The binder covers a mostly helical surface of RuvA, the Holliday junction branch migration subunit from Bacilli, along with neighbouring loops that mix hydrophobic and charged side chains.

The target sequence is: MYEYFEGIVTVITPSYIVVDVNGVGYKVYSPTPFAYQKGDKAKIFIEQVVRDTGITLYGFQSEDDKGLFLKLLSVSGIGPKSALAIMAAEDANSLAEAIEQGEVKYLTRFPGVGKKTASQIVLDLKGKLRDYVARLDRQDEEQGNISPALNDALLALIALGYTQKEVDRITTKLEEVNADTADQYIKKGLALLLKK

The starting antibody Fv is: VH: EVQLVESGGGLVQPGGSLRLSCAASGFTRRRHSMSWVRQAPGKGLEWVSLIFDKNGNTYYADSVKGRFTISRDNSKNTLYLQMNSLRAEDTAVYYCARARIGFSMIYFDVWGQGTLVTVSS VL: DIQMTQSPSSLSASVGDRVTITCQASQDINFLLNWYQQKPGKAPKLLIYDASRLHTGVPSRFSGSGSGTDFTFTISSLQPEDIATYYCQQYYGFPFTFGQGTKVEIK

Structure prediction before any mutation:
Amino acid sequence: MYEYFEGIVTVITPSYIVVDVNGVGYKVYSPTPFAYQKGDKAKIFIEQVVRDTGITLYGFQSEDDKGLFLKLLSVSGIGPKSALAIMAAEDANSLAEAIEQGEVKYLTRFPGVGKKTASQIVLDLKGKLRDYVARLDRQDEEQGNISPALNDALLALIALGYTQKEVDRITTKLEEVNADTADQYIKKGLALLLKK
Amino acid sequence: EVQLVESGGGLVQPGGSLRLSCAASGFTRRRHSMSWVRQAPGKGLEWVSLIFDKNGNTYYADSVKGRFTISRDNSKNTLYLQMNSLRAEDTAVYYCARARIGFSMIYFDVWGQGTLVTVSS
Amino acid sequence: DIQMTQSPSSLSASVGDRVTITCQASQDINFLLNWYQQKPGKAPKLLIYDASRLHTGVPSRFSGSGSGTDFTFTISSLQPEDIATYYCQQYYGFPFTFGQGTKVEIK
Repeated sequence: MYEYFEGIVTVITPSYIVVDVNGVGYKVYSPTPFAYQKGDKAKIFIEQVVRDTGITLYGFQSEDDKGLFLKLLSVSGIGPKSALAIMAAEDANSLAEAIEQGEVKYLTRFPGVGKKTASQIVLDLKGKLRDYVARLDRQDEEQGNISPALNDALLALIALGYTQKEVDRITTKLEEVNADTADQYIKKGLALLLKK
Repeated sequence: EVQLVESGGGLVQPGGSLRLSCAASGFTRRRHSMSWVRQAPGKGLEWVSLIFDKNGNTYYADSVKGRFTISRDNSKNTLYLQMNSLRAEDTAVYYCARARIGFSMIYFDVWGQGTLVTVSS
Repeated sequence: DIQMTQSPSSLSASVGDRVTITCQASQDINFLLNWYQQKPGKAPKLLIYDASRLHTGVPSRFSGSGSGTDFTFTISSLQPEDIATYYCQQYYGFPFTFGQGTKVEIK
């Protein structure tokens, strides 16, 4: 059983990558193949699935992502393809929120997820995604997508009763603000929201 | 409602440079991958370039590698295509498009109106 | 590069006719194929993704089928507003490639 590969990414497709490990090219299915570039040296965490039809390798950028995949697979009615489709979702925070609030309709948007399976996802995973979401937020902060102070301010505006749409409307302007603290961002955000 | 508007097209001589812009409204750019697709007059569609939303990884057609650069400006919610060493065969209408990327799923669901680039002496 | 070959290059049909367009890939692309509609002077519009899945808001008279190398796009009952050029597009690998297009006209 492979725990991880460390090698060079030589092929990228919409569903899988090929990782060259000391001259052996392994085909590895990924929820986010475009997170890699050809020629990258990468460490890829592997879940090997052995079936009568062959061996399939699923690969993840972190142990936390692999853990999420395994949690999804543990849900009755979720196979590897559905688990990868859920993990490929554009907005991990919306996924976590939908699970926490029991929003079955949102979950049925994923391939292979009907109403029964969506309800089972909520039942099995409610309260179990907090660490994963926290790590995604740290990754976004480290990559410079948004600052910790800005992120805290956006969450505070939601807590004050503004809708996600209202906050999204002003987020681009807030990104232009040269501020050090969440309080500075909140003050500017409130001013923008009150102007209309 | 998501809307894309291209600009910056025009007439340029071979070997010249041009920068196309694509102004996006109705969505945040951190949530969307974007692509350029071109169409020579009277011809079919040709994919040019793509930028991935999470980490900014970029991908290019072989015909434009080394000459074109896709980029974005977070402060202006704008996608760019810097085109250098232009050739006559680069003459086309250039579309920007939103790329929806999921597991085994990539499609362009929102397109701009296009901007014409003519490379002629 | 994966070459996509459409047939026919053009066709004329009457309102209400069943129209069929084929797309052949130069290698197995599984089901990783989209269909786009482009009306004259307009940007392309997504109709079908994953070979057979209808995009939101697209009329049910449009359908797609196939896998591997051979794909079919069908308009079950041609309407006047369906005058356009139709493109298949693979996304199995880079570079993404389109078919040359099929122009559909009303007799």

The structures are modelled, and every effect on binding is a computed judgement from how a predicted interface scores, not a measurement. Numbering runs sequentially along each chain rather than following an antibody scheme. Binder residues are marked VH or VL, and unmarked ones belong to the target. Each candidate is compared with the parent sequence, the best design so far.

What does VH Asp53→Ser do, at a CDR-H2 position with no steady target contact? The candidate scores above the parent sequence and replaces it. The serine's backbone hydrogen-bonds to Asn145, and VH Arg30 gains a salt bridge to Asp137, though VH Arg100 loses its own to Glu90. Removing a negative charge near Glu90 plausibly helps.

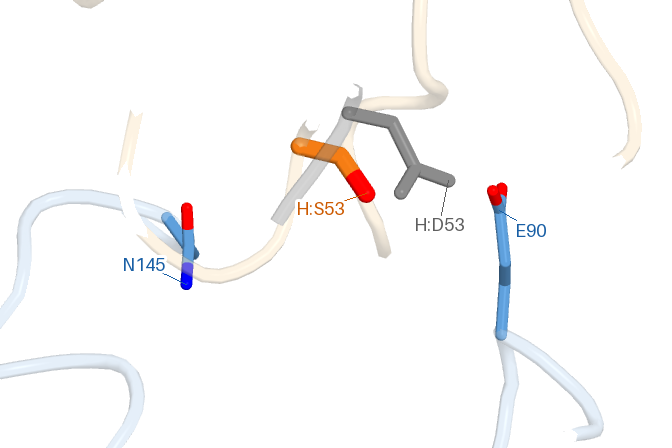
VH Asp53→Ser near Glu90 and Asn145, with the old side chain gray, the new one orange and target residues blue. Throughout, dashed lines are the polar contacts of just the one model drawn; only those that persist from model to model count as bonds in the text.

VH Asn55 rests against Ala35 and hydrogen-bonds to its backbone, so how does VH Asn55→Tyr fare? It scores far below the parent sequence, and the model cannot place the binder reliably. A bulky ring probably cannot reproduce the short amide's close approach.

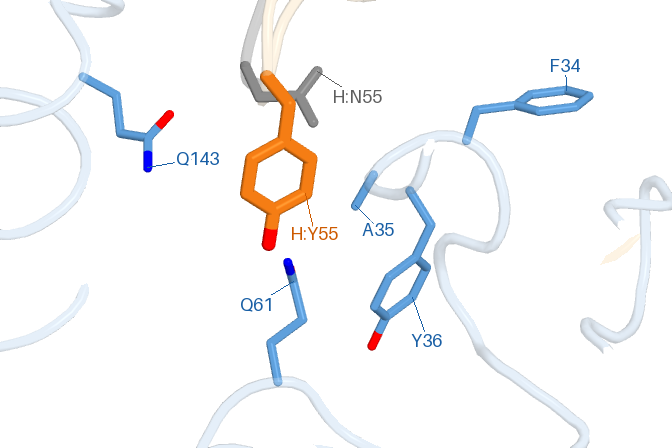
VH Asn55→Tyr beside Phe34, Ala35 and Tyr36.

In CDR-H1, VH Phe27 hydrogen-bonds to Thr172 through its backbone. What follows from VH Phe27→Lys? The score is about level, and the mutation is not kept. The lysine bonds backbone to backbone with Glu175 and forms a salt bridge to Asp180, while VH Arg29 adds hydrogen bonds to Ser147, Asn151 and Glu175. More contacts need not mean better predicted binding.

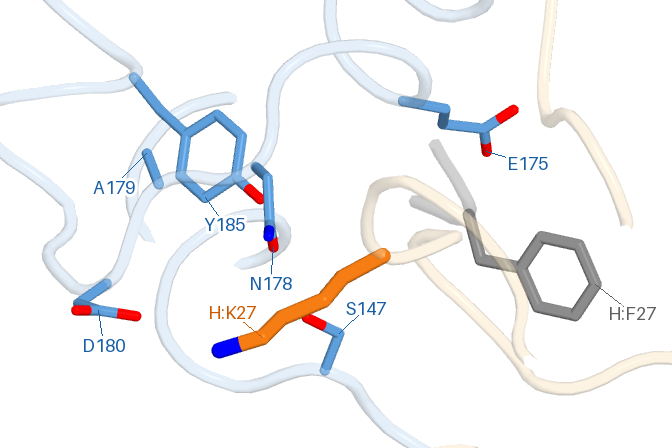
VH Phe27→Lys near Glu175 and Asp180.

What about VH Arg30→Asn with VH Thr58→Ser? The arginine lies against Asp91 and pairs with Asp137 and Asp140, while the threonine's backbone bonds to Gln37. This candidate falls far below the parent sequence, with no dependable binding position. Losing a positive charge in an acidic patch is the likelier cause, though neither mutation is tested alone.

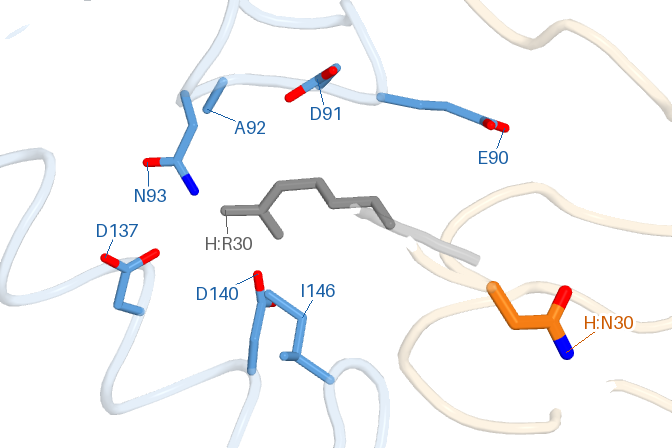
VH Arg30→Asn near Asp91, Asp137 and Asp140.

Does VL Phe96→Trp matter, given that this CDR-L3 residue has no lasting contact with the target? It scores above the parent sequence and is carried forward. The larger ring just reaches Phe34, perhaps filling out the hydrophobic cluster around it. Elsewhere, VH Lys54 gains a hydrogen bond to the Ala89 backbone, and VH Phe103 leaves Tyr29.

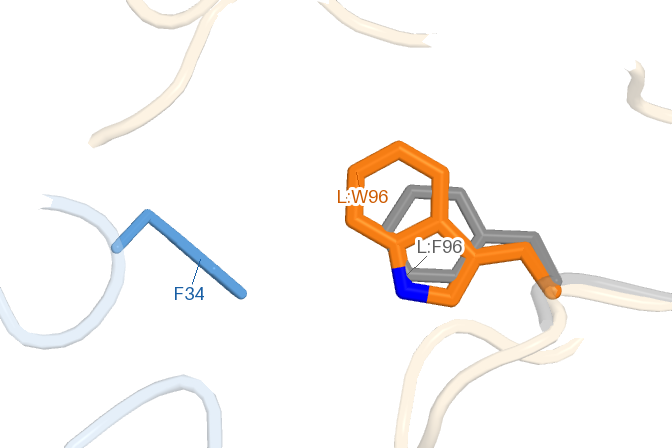
VL Phe96→Trp beside Phe34.

VH Ser53 now grazes Glu90, and VH Gly102 in CDR-H3 grazes Pro14 and Ala88. How do VH Ser53→Glu and VH Gly102→Ala do together? They score far below the parent sequence. Those light contacts persist, but the binder shifts, and VH Arg30 loses Asp140 as VH Arg100 regains Glu90. Repulsion from Glu90, crowding where the glycine was, or both could be responsible.

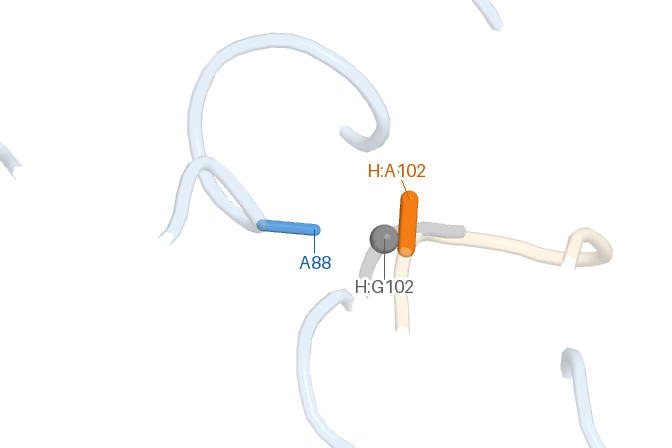
VH Gly102→Ala beside Ala88.

What comes of VH Thr58→Ile, where the threonine's backbone bonds to Gln37? The score hardly moves, and the parent sequence stays. Isoleucine keeps that bond, which needs no side-chain hydroxyl.

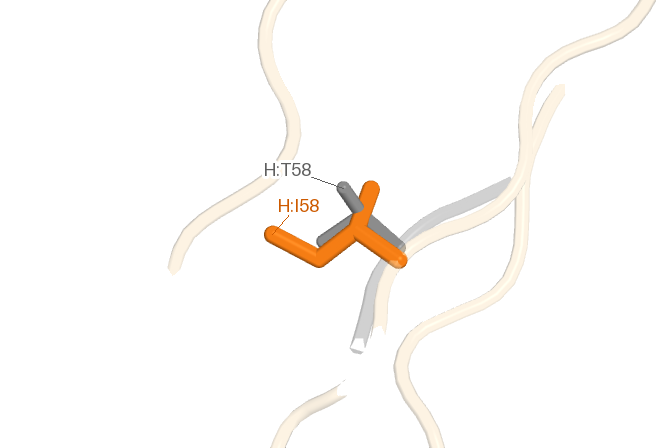
VH Thr58→Ile, with no target residue near enough to be drawn.

VL Tyr91 in CDR-L3 leans on Pro14. What happens when VL Tyr91→Phe removes its hydroxyl? The candidate scores on a par with the parent sequence and is set aside. The Pro14 contact becomes lighter, and the backbone of VH Gly26 gains a bond to Thr172. The hydroxyl appears dispensable.

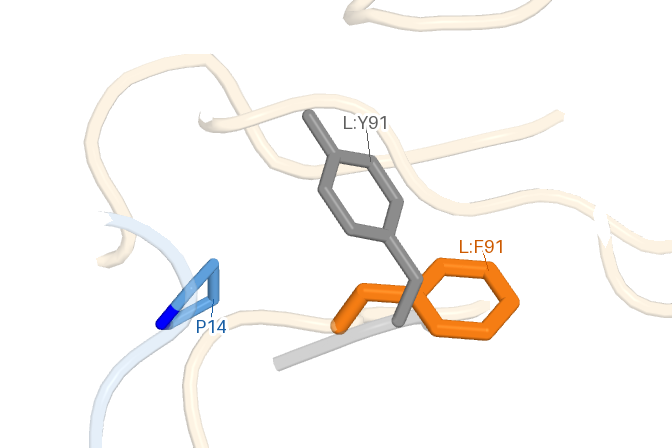
VL Tyr91→Phe beside Pro14.

How does the interface take VH Phe52→Ile with VH Lys54→Gln? The phenylalanine covers Thr32, Phe34 and Ala35, while the lysine touches Thr32 and bonds to the Ala89 backbone. The pair lands far below the parent sequence, and its placement is uncertain. Losing the broad ring or the positive charge near acidic residues could each explain this.

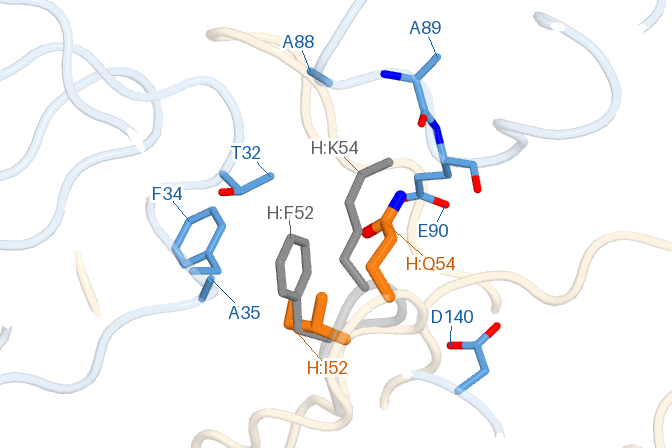
VH Phe52→Ile and VH Lys54→Gln near Thr32, Phe34, Ala35 and Ala89.

What does VH Ser53→Tyr make of the serine's light touch on Glu90? It scores much like the parent sequence, which stays. The ring settles against Glu90, VH Arg100 regains its salt bridge there, and VH Lys54 trades Ala89 for Gln61. Since a large neutral residue is tolerated, charge seems to matter more than size here.

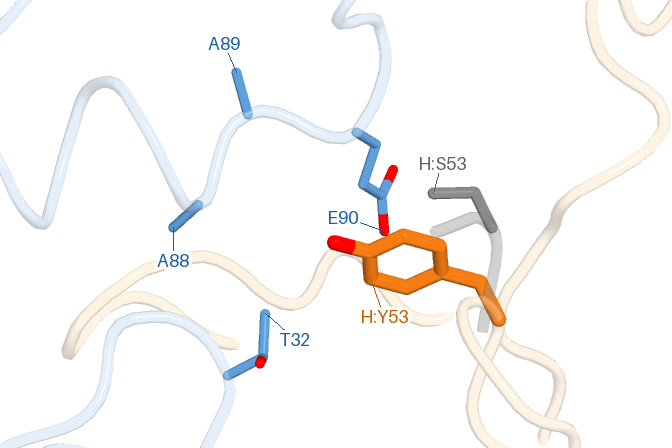
VH Ser53→Tyr near Thr32, Ala89 and Glu90.

VH Gly56 brushes Gln143, and the VH Thr58 backbone bonds to Gln37. Where do VH Gly56→Val and VH Thr58→Asn leave the score? It ends up far below that of the parent sequence, with no trustworthy arrangement of the complex. Valine may strain a turn that relies on glycine's flexibility, though the asparagine cannot be ruled out.

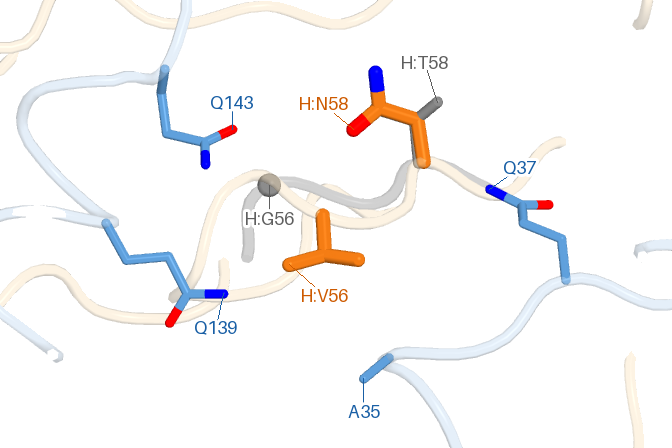
VH Gly56→Val and VH Thr58→Asn near Gln37 and Gln143.

What if VH Phe52→Val, at the ring covering Thr32, Phe34 and Ala35, joins VL Tyr92→Asn, at a CDR-L3 residue skimming Thr13, Pro14 and Tyr16? The candidate scores below the parent sequence. Valine holds only Phe34, and asparagine no longer reaches Tyr16. Despite some new contacts, VH Lys54, VH Asn57 and VH Tyr59 lose bonds to the target backbone. The missing VH ring may unsettle CDR-H2, but its effect is not isolated.

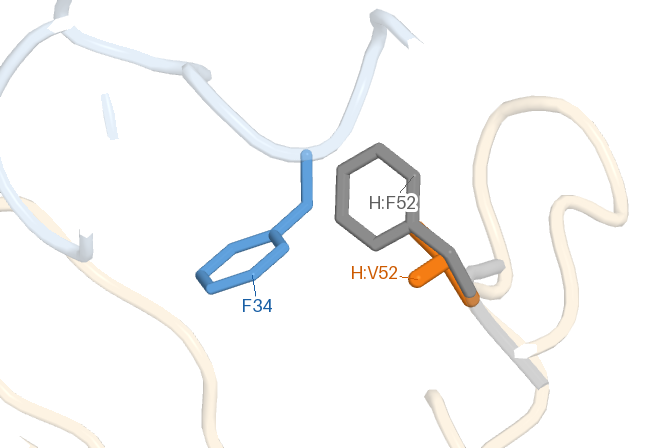
VH Phe52→Val beside Phe34.

What is the effect of VH Gly102→Leu, where glycine lightly meets Pro14 and Ala88? This one scores below the parent sequence. Leucine finds no steady contact, and VL Tyr91 comes off Pro14, although VH Met105 gains Pro111. The side chain probably disturbs the loop's fit.

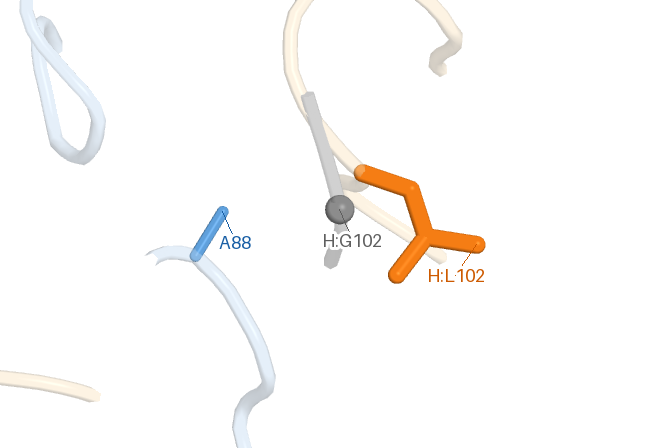
VH Gly102→Leu beside Ala88.

And VL Tyr92→Leu alone, replacing the ring that skims Thr13, Pro14 and Tyr16? It scores above the parent sequence and takes its place. Leucine only brushes Thr13 and Pro14, so the contacts do not explain the gain.

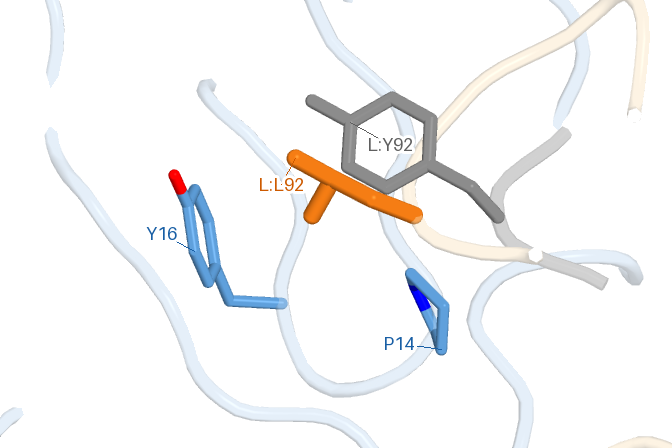
VL Tyr92→Leu near Pro14 and Tyr16.

How does VH Gly102→Val fare at the glycine next to Pro14 and Ala88? Its score lies far below that of the parent sequence. Valine makes no lasting contact. Every replacement tried here appears in a lower-scoring candidate, suggesting that the loop needs glycine's small size or backbone freedom.

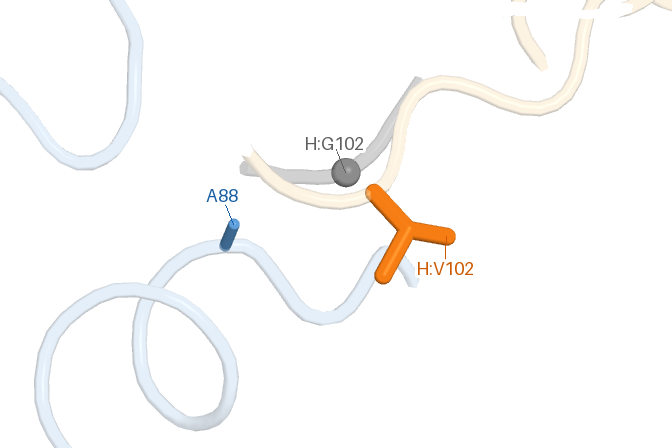
VH Gly102→Val beside Ala88.

VH Phe52 covers Thr32, Phe34 and Ala35, whereas VL Asn30 in CDR-L1 has no steady contact. What do VH Phe52→Tyr and VL Asn30→Asp bring? Together they score above the parent sequence, and both are kept. Tyrosine retains Phe34 and Ala35, while the aspartate stays clear of the target. Framework VH Asn74 gains a bond to Asn145, and VH Arg30 loses Asp137. Keeping a ring probably preserves the packing, but neither mutation can be credited alone.

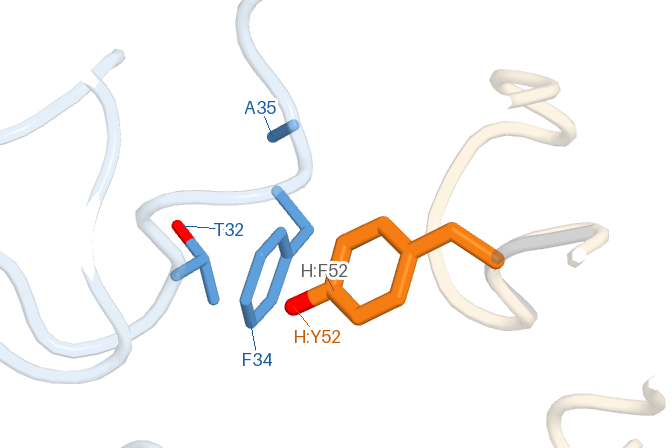
VH Phe52→Tyr near Thr32, Phe34 and Ala35.

What results from VH Ser104→Glu with VL Ser52→Thr? The CDR-H3 serine bonds backbone to backbone with Pro14, and the CDR-L2 serine has no stable contact. The candidate scores about even with the parent sequence and is not adopted. Glutamate keeps the bond, touches Ser15 and pairs with Lys81, while VH Arg30 regains Asp137 and the threonine stays uninvolved. The cost of stripping water from these charges may offset their attraction.

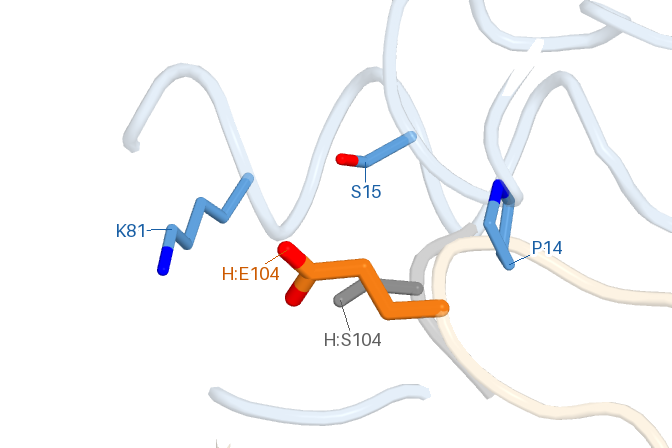
VH Ser104→Glu near Pro14, Ser15 and Lys81.

The best design overall carries VH Phe52→Tyr, VH Asp53→Ser, VL Asn30→Asp, VL Tyr92→Leu and VL Phe96→Trp. It scores far above the start, with a confidently predicted interface.

Its sequence is: VH: EVQLVESGGGLVQPGGSLRLSCAASGFTRRRHSMSWVRQAPGKGLEWVSLIYSKNGNTYYADSVKGRFTISRDNSKNTLYLQMNSLRAEDTAVYYCARARIGFSMIYFDVWGQGTLVTVSS VL: DIQMTQSPSSLSASVGDRVTITCQASQDIDFLLNWYQQKPGKAPKLLIYDASRLHTGVPSRFSGSGSGTDFTFTISSLQPEDIATYYCQQYLGFPWTFGQGTKVEIK

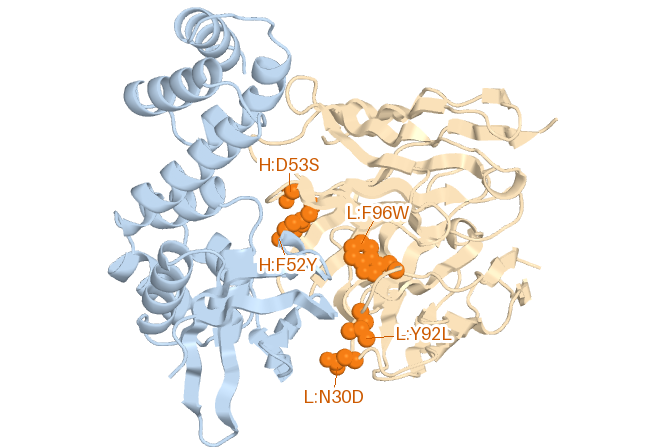
The final complex, with the target pale blue, the binder pale orange and the mutated side chains as orange spheres.

The predictions favor a hydrophobic, largely aromatic cluster around Phe34, built from VH Tyr52, VH Tyr59, VH Ile101, VH Ile106 and VL Phe94, with VL Trp96 alongside. VH Ile106 and VL Leu32 cover Pro14, and VH Phe103 rests on Leu84 and Ala85. The target backbone from Phe34 to Tyr36 takes hydrogen bonds from VH Asn55, VH Asn57 and VH Tyr59.

On the acidic side, the models favor positive charge, with VH Arg29, VH Arg30 and VH Arg31 meeting Asp137, Asp140 and Glu175 respectively, and a neutral residue at VH position 53 beside Glu90. They argue against an acid there, a bulky ring at VH position 55 and any replacement tried for VH Gly102. More tentatively, since the evidence comes from paired mutations, they favor keeping a ring at VH position 52, along with VH Arg30, VH Lys54 and VH Gly56. Extra salt bridges at the edges bring no clear predicted gain.